Fitting a helical minibinder to the loops of a glutaredoxin

A surface that mixes aromatic rings with charged side chains asks two things of a partner: to shield the rings from water, and to leave the charges solvated or paired. This site, on a glutaredoxin family protein, posed that problem to a minibinder of 86 residues.

Target sequence: MSIDDAFGQLTPKLQSVSLQVYVSTFCFDCTRLKRLLDAHGIAYETVNISSVAGAAERLERETGKRGVPYVLVNGQHWVRGYHLEQPGRLNPELFVIELASALK

Starting binder: NSPLQRFQQQAGRYSPEELQEAAEQYLEENKEEFEDLFRELYDQNPDRAIDLALQMAEQYIEDGQEEAAKFIYYAIARFLRRRALQ

In silico complex, binder last:
């Protein structure tokens, strides 16, 4: 299944979902994830942990670290937006799989 | 220590050649994006701009991405050198 097909299968579910992408200033992984989402027309808002009060603390409390990016789905479920041992630190197929699981 | 002193300490662990080599692995648009944002923040508050960049470099080192941290050190050093020549 191509990445385009995988995102296409998620599109109906994403229409009613809030996506907040937690980012930080100077984060290369964050730029990479946002480009992936933009390329597939996925709407999201950003939360910059360097400037939004409490955001870094919430991220660390709920994921165990201040690593960015993370996607917060409907204010409840975290999906990592980077993969430390993957080429380019982002495997789009893995991200889609994990995002789909958070929608269930 | 001030953010500038911390930068000098952290970047000083590498030779100029090591930092240059790391930067060559990045696309020009990545370099331009970093420089534009860093310039904007630096012109408002030099210490904060350096501190935020160093925080990200530290995160990269903790994640085992030393080359990304070297790129950040390279970009700061290049910016400061160019500013000093103005």
């Amino acid at each position: 299944m191509s990445i385009d097909d995988a995102f296409g299968q998620l599109t109906p579910k994403l229409q009613s979902v809030s996506l907040q992408v937690y980012v930080s200033t100077f984060c290369f992984d964050c730029t990479r994830l946002k480009r992936l989402l933009d390329a597939h027309g996925i709407a999201y808002e950003t939360v910059n942990i360097s400037s939004v009060a409490g955001a870094a603390e919430r991220l660390e409390r709920e994921t165990g670290k201040r690593g960015v990016p993370y996607v917060l789905v409907n204010g409840q479920h975290w999906v990592r937006g980077y993969h430390l041992e993957q080429p380019g630190r982002l495997n789009p197929e893995l991200f889609v799989i994990e995002l789909a699981s958070a929608l269930k | 220590n001030s953010p500038l002193q911390r930068f000098q300490q952290q970047a000083g662990r590498y030779s100029p050649e090591e930092l240059q080599e790391a930067a060559e692995q990045y696309l020009e648009e990545n370099k331009e994006e970093f420089e534009d944002l860093f310039r904007e923040l630096y012109d408002q508050n030099p210490d904060r701009a350096i501190d935020l960049a160093l925080q990200m470099a530290e995160q990269y080192i903790e994640d085992g991405q030393e080359e990304a941290a070297k790129f950040i050190y390279y970009a700061i050093a290049r910016f400061l050198r160019r500013r000093a020549l103005q």

All structures and binding effects here were a prediction model's estimates, presumably reasonable but never measured.

At the start, the target's Phe26 lay among binder residues Phe34, Leu37, Phe38, Leu41, Leu52, Ala53 and Met56. The target's Phe28 met the binder's Tyr26, Tyr60, Ala68, Phe71 and Ile72, while salt bridges reached target Arg35 and Arg89. Each variant was made from the best design so far, the incumbent.

Introducing L52I was predicted to lower binding. The binder's Leu52, in helix 4, had rested against target Thr25 and Phe26, and with isoleucine no reliable complex emerged. Since the two are isomers, shape probably mattered more than bulk.

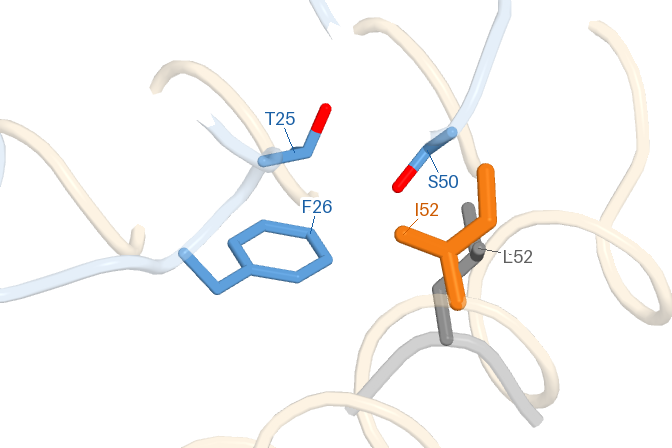
L52I beside target Thr25, Phe26 and Ser50, with the old side chain gray, the new one orange and target residues blue. Throughout, dashed lines are the polar contacts of just the one model drawn; the description keeps to bonds found in a majority of the models.

Carrying L52V, the binder was expected to bind worse than the incumbent. Its placement was again uncertain. Valine branches next to the backbone, as isoleucine does, and may have lacked leucine's reach toward target Thr25 and Phe26.

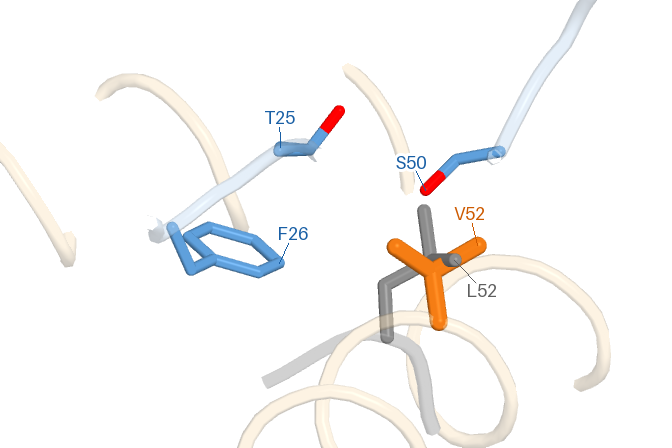
L52V with target Thr25, Phe26 and Ser50.

The Y26L, M56W and D63N variant was modelled as binding less tightly. In the incumbent, Tyr26 touched target Phe28, Met56 covered target Phe26 and Cys27, and Asp63 met target Leu84 and paired with Arg89. Without a dependable structure, the added bulk, lost charge and altered packing could not be weighed separately.

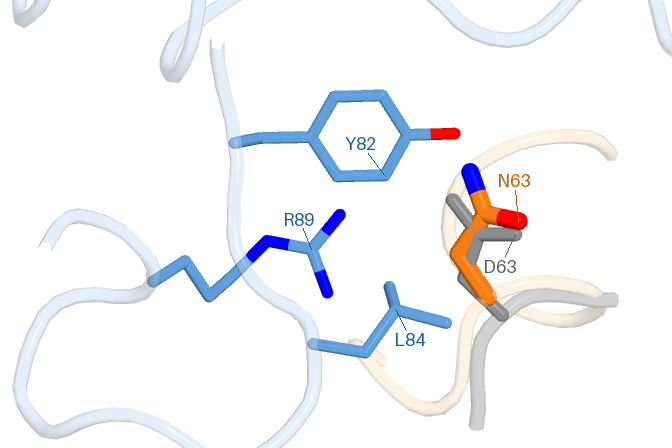
D63N near target Tyr82, Leu84 and Arg89, with the variant laid onto the earlier pose.

Against the incumbent, L37V tied on predicted affinity and was not kept. Valine still touched target Phe26 from helix 3, suggesting that this side of the pocket tolerated a smaller hydrocarbon.

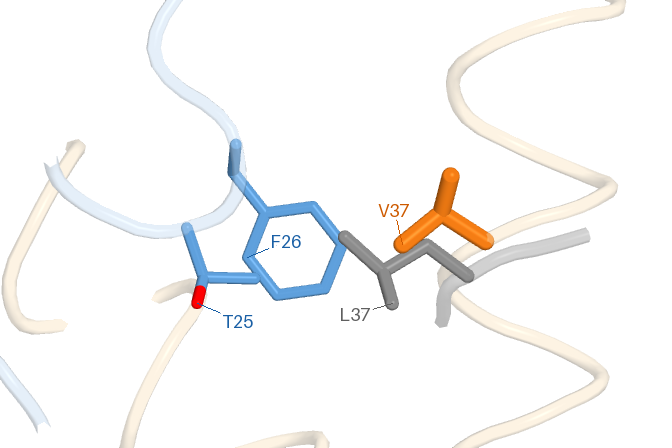
L37V with target Thr25 and Phe26.

Introducing N30W and Y60V lowered computed binding. The binder's Asn30 had no steady partner, but its Tyr60 both lay against target Phe28 and hydrogen-bonded to that residue's backbone. Valine's side chain cannot make that bond, a plausible cost, although the complex was uncertain and the tryptophan may have contributed.

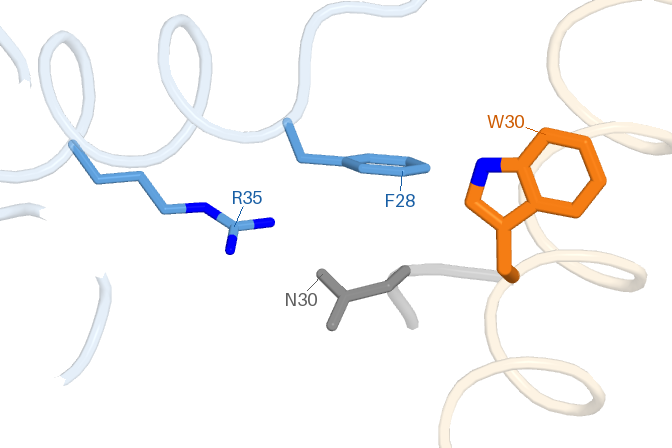
N30W near target Phe28 and Arg35, with the variant laid onto the earlier pose.

Carrying L52S, the binder was predicted to bind worse, and it found no well-defined position. Small, polar serine presumably could not replace leucine's cover over target Thr25 and Phe26. Together with isoleucine and valine, it pointed to a need for leucine's particular shape.

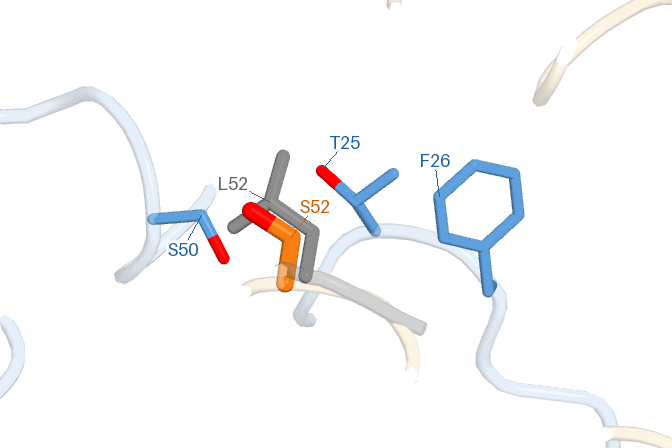
L52S with target Thr25, Phe26 and Ser50.

The N30E, R48S and A53I variant was expected to bind less tightly. The binder's Asn30 had lacked a stable contact and its Arg48 only grazed target Ser50, whereas its Ala53 sat against target Phe26. Isoleucine may have crowded that ring, but the mutations were not separated and no trustworthy structure resulted.

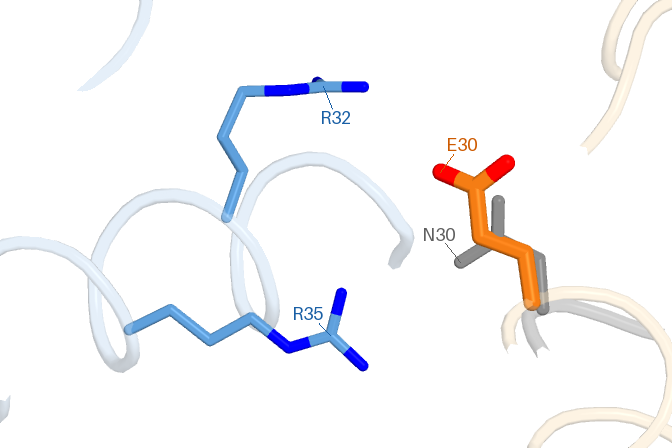
N30E near target Arg32 and Arg35, with the variant laid onto the earlier pose.

Against the incumbent, Q65N tied on computed affinity and was set aside. The shorter amide in this binder loop still lay against target Arg89. The binder's Gln59 also met target Arg66, without evident benefit.

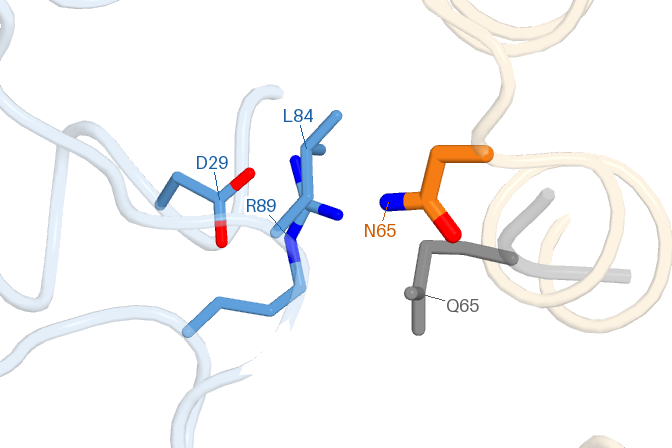
Q65N with target Asp29, Leu84 and Arg89.

Introducing M56Q left predicted binding intact, and the starting design remained the incumbent. Glutamine, similar to methionine in length and flexibility, kept the contacts with target Phe26 and Cys27 and added a hydrogen bond to target Ser24. That bond may only have repaid the cost of removing an amide from water.

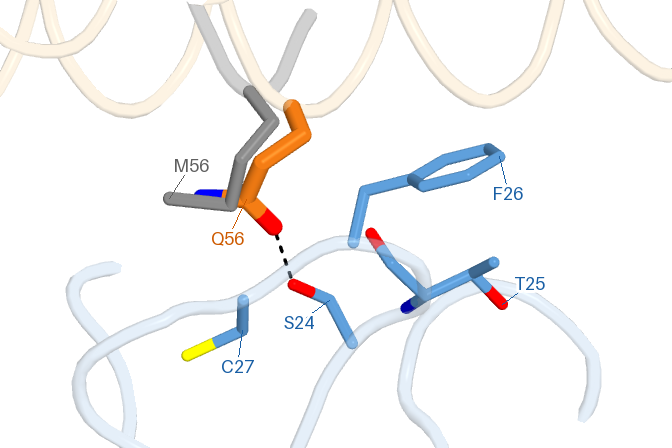
M56Q with target Ser24, Thr25, Phe26 and Cys27.

Carrying M56Y, the binder was modelled as binding worse and could not be placed with confidence. A rigid ring probably fitted poorly where methionine and glutamine had both lain along target Phe26 and Cys27.

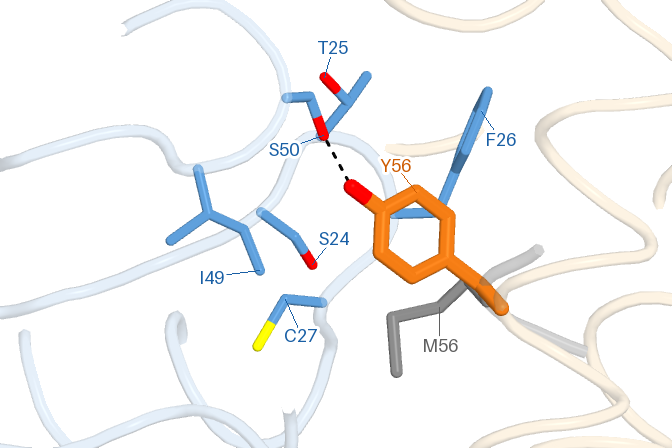
M56Y with target Ser24, Phe26, Cys27 and Ile49.

The Y26M variant was predicted to bind far more tightly, and it became the incumbent. Methionine touched target Phe28 from a binder loop, as tyrosine had. Elsewhere, the binder's Asn30 joined the packing on that ring, and its Asp63 gained a salt bridge to target Lys65 and a hydrogen bond to target Tyr82. The pliable side chain may have let the whole binder settle more favorably.

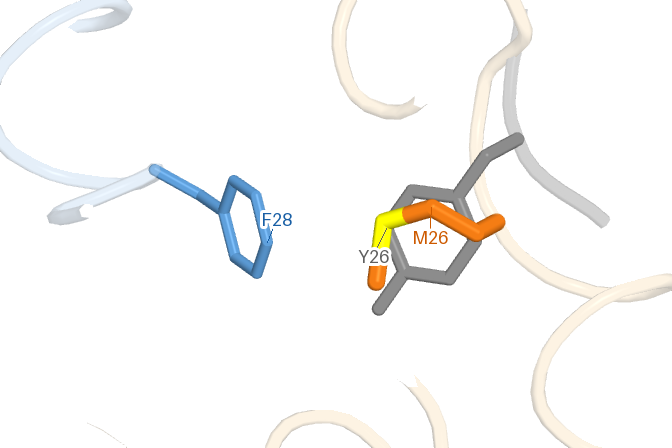
Y26M with target Phe28.

Against this incumbent, the E33M and F34I variant lost on predicted affinity. In helix 3, Glu33 had hydrogen-bonded to target Thr31, while methionine offered only packing against target Thr31, Arg32 and Arg35. The binder's Phe34 had spanned target Phe26 and Phe28, but isoleucine reached only the first. Its Tyr60 lost the backbone bond, and its Asp63 lost the links to target Lys65 and Tyr82. New hydrogen bonds from binder Asn30 and Tyr60 to target Arg32 and Asp29, respectively, apparently did not compensate.

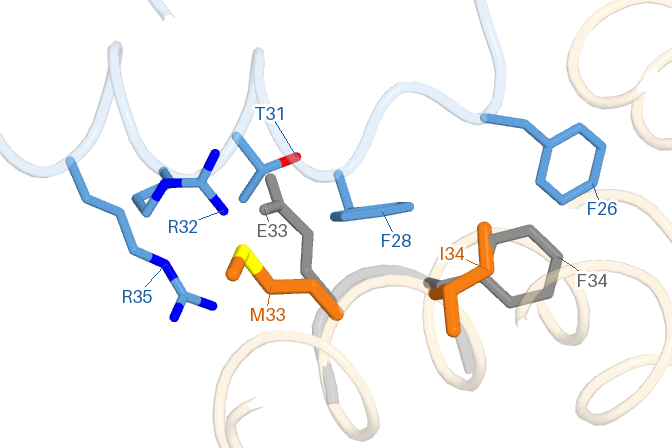
E33M and F34I with target Phe26, Phe28, Thr31, Arg32 and Arg35, the old binder laid onto the new pose.

Introducing R48K, Q55F and Q65V raised computed binding greatly, and all three were carried forward. The binder's Gln55 had no steady partner, whereas phenylalanine lay against target Ile49. Its Lys48 gave up a glancing contact with target Ser50, and its Val65 still touched target Arg89 but lost the hydrogen bond there and the contact with target Leu84. Binder Met56 also reached target Val68, and binder Tyr60 bonded to target Asp29. The new hydrophobic contact at position 55 was a likely contributor, though it was not isolated.

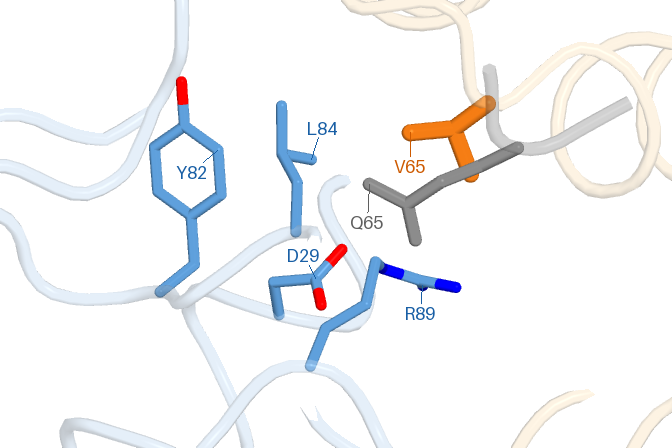
Q65V with target Asp29, Tyr82, Leu84 and Arg89.

Carrying Q59I and V65Q, the binder was expected to bind better, and it became the incumbent. Its Gln59 had only brushed target Arg66; isoleucine packed against that side chain, while binder Glu58 and Glu62 formed salt bridges to it. Arginine suits such treatment, having a hydrocarbon stem and a charged tip. The restored Gln65 regained target Leu84 and the hydrogen bond to target Arg89, and binder Asn30 bonded to target Arg32. The binder's Tyr60 let go of target Asp29, and its Ile72 left target Phe28. Neither mutation could be credited alone.

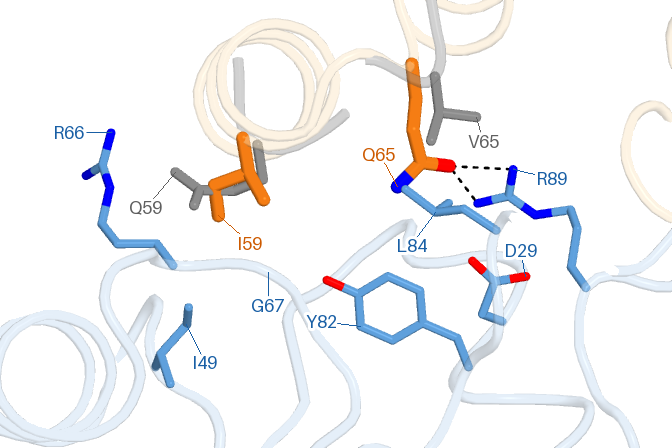
V65Q and Q59I with target Arg66, Gly67, Leu84 and Arg89.

The F55Y variant was predicted to bind about as well as the incumbent and was not adopted. Either ring covered target Ile49 and Ser50, and the added hydroxyl made no new hydrogen bond to the target.

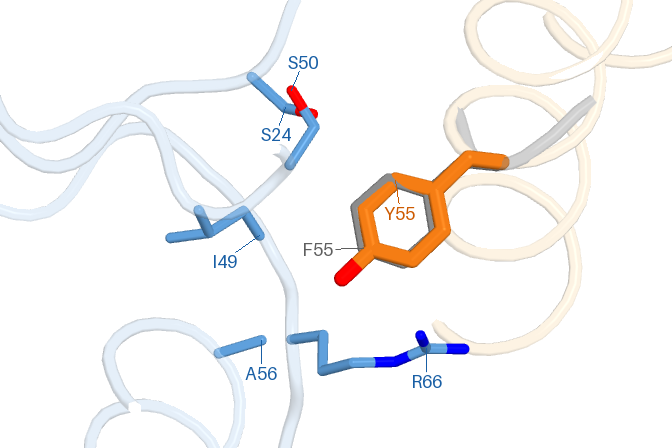
F55Y with target Ser24, Ile49, Ser50 and Arg66.

Against the incumbent, the E40K, D43N and M56N variant lost on modelled affinity. Binder positions 40 and 43 had no steady target contact before or after. Its Asn56 hydrogen-bonded to target Ser24 and the backbone of target Phe26, and still touched the latter, but lacked methionine's contacts with target Cys27 and Val68. Lost packing probably outweighed the new bonds, although the charge changes in helix 3 could also have mattered.

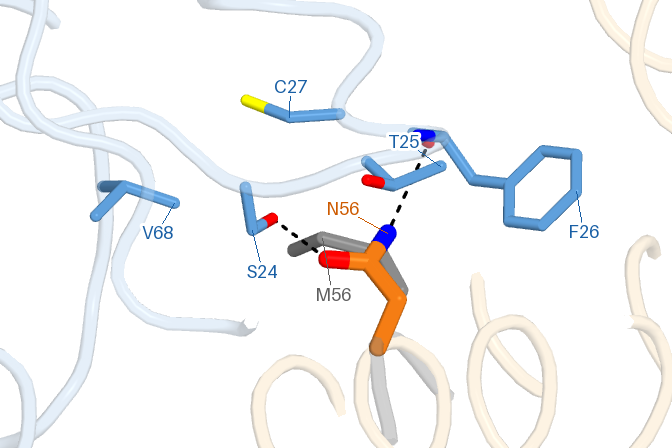
M56N with target Ser24, Phe26, Cys27 and Val68.

The best design overall carried Y26M, R48K, Q55F and Q59I, and was predicted to bind far better than the start, in a confidently modelled complex.

Final binder: NSPLQRFQQQAGRYSPEELQEAAEQMLEENKEEFEDLFRELYDQNPDKAIDLALFMAEIYIEDGQEEAAKFIYYAIARFLRRRALQ

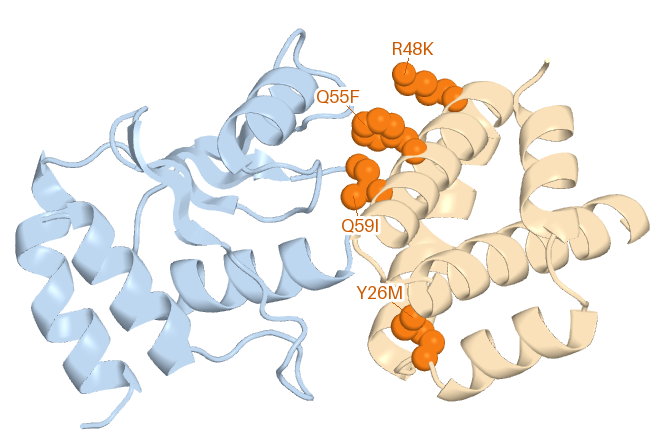
The whole final complex, with the target pale blue, the binder pale orange and side chains that differ from the start as orange spheres.

The predictions favored a closely fitted hydrophobic enclosure for target Phe26, built from binder Phe34, Leu37, Phe38, Leu41, Leu52, Ala53 and Met56. Position 52 called for leucine and position 56 for a long, flexible side chain, while position 37 accepted valine. Around target Phe28 they favored methionine over tyrosine at binder position 26, alongside Asn30, Phe34, Phe71 and the backbone-bonding Tyr60. The best design also set an aromatic ring at position 55 against target Ile49, and Ile59 with Glu58 and Glu62 against target Arg66. At the rim, binder Glu29 and Glu33 paired with target Arg35, binder Asp63 with target Lys65 and Tyr82, and binder Gln65 with target Arg89.

The predictions disfavored beta-branched or small polar residues at binder position 52 and tyrosine at 56. Less certainly, since these mutations came in groups, they argued against enlarging the binder's Ala53, removing its rings at 34 and 60, or placing tryptophan or asparagine at 56.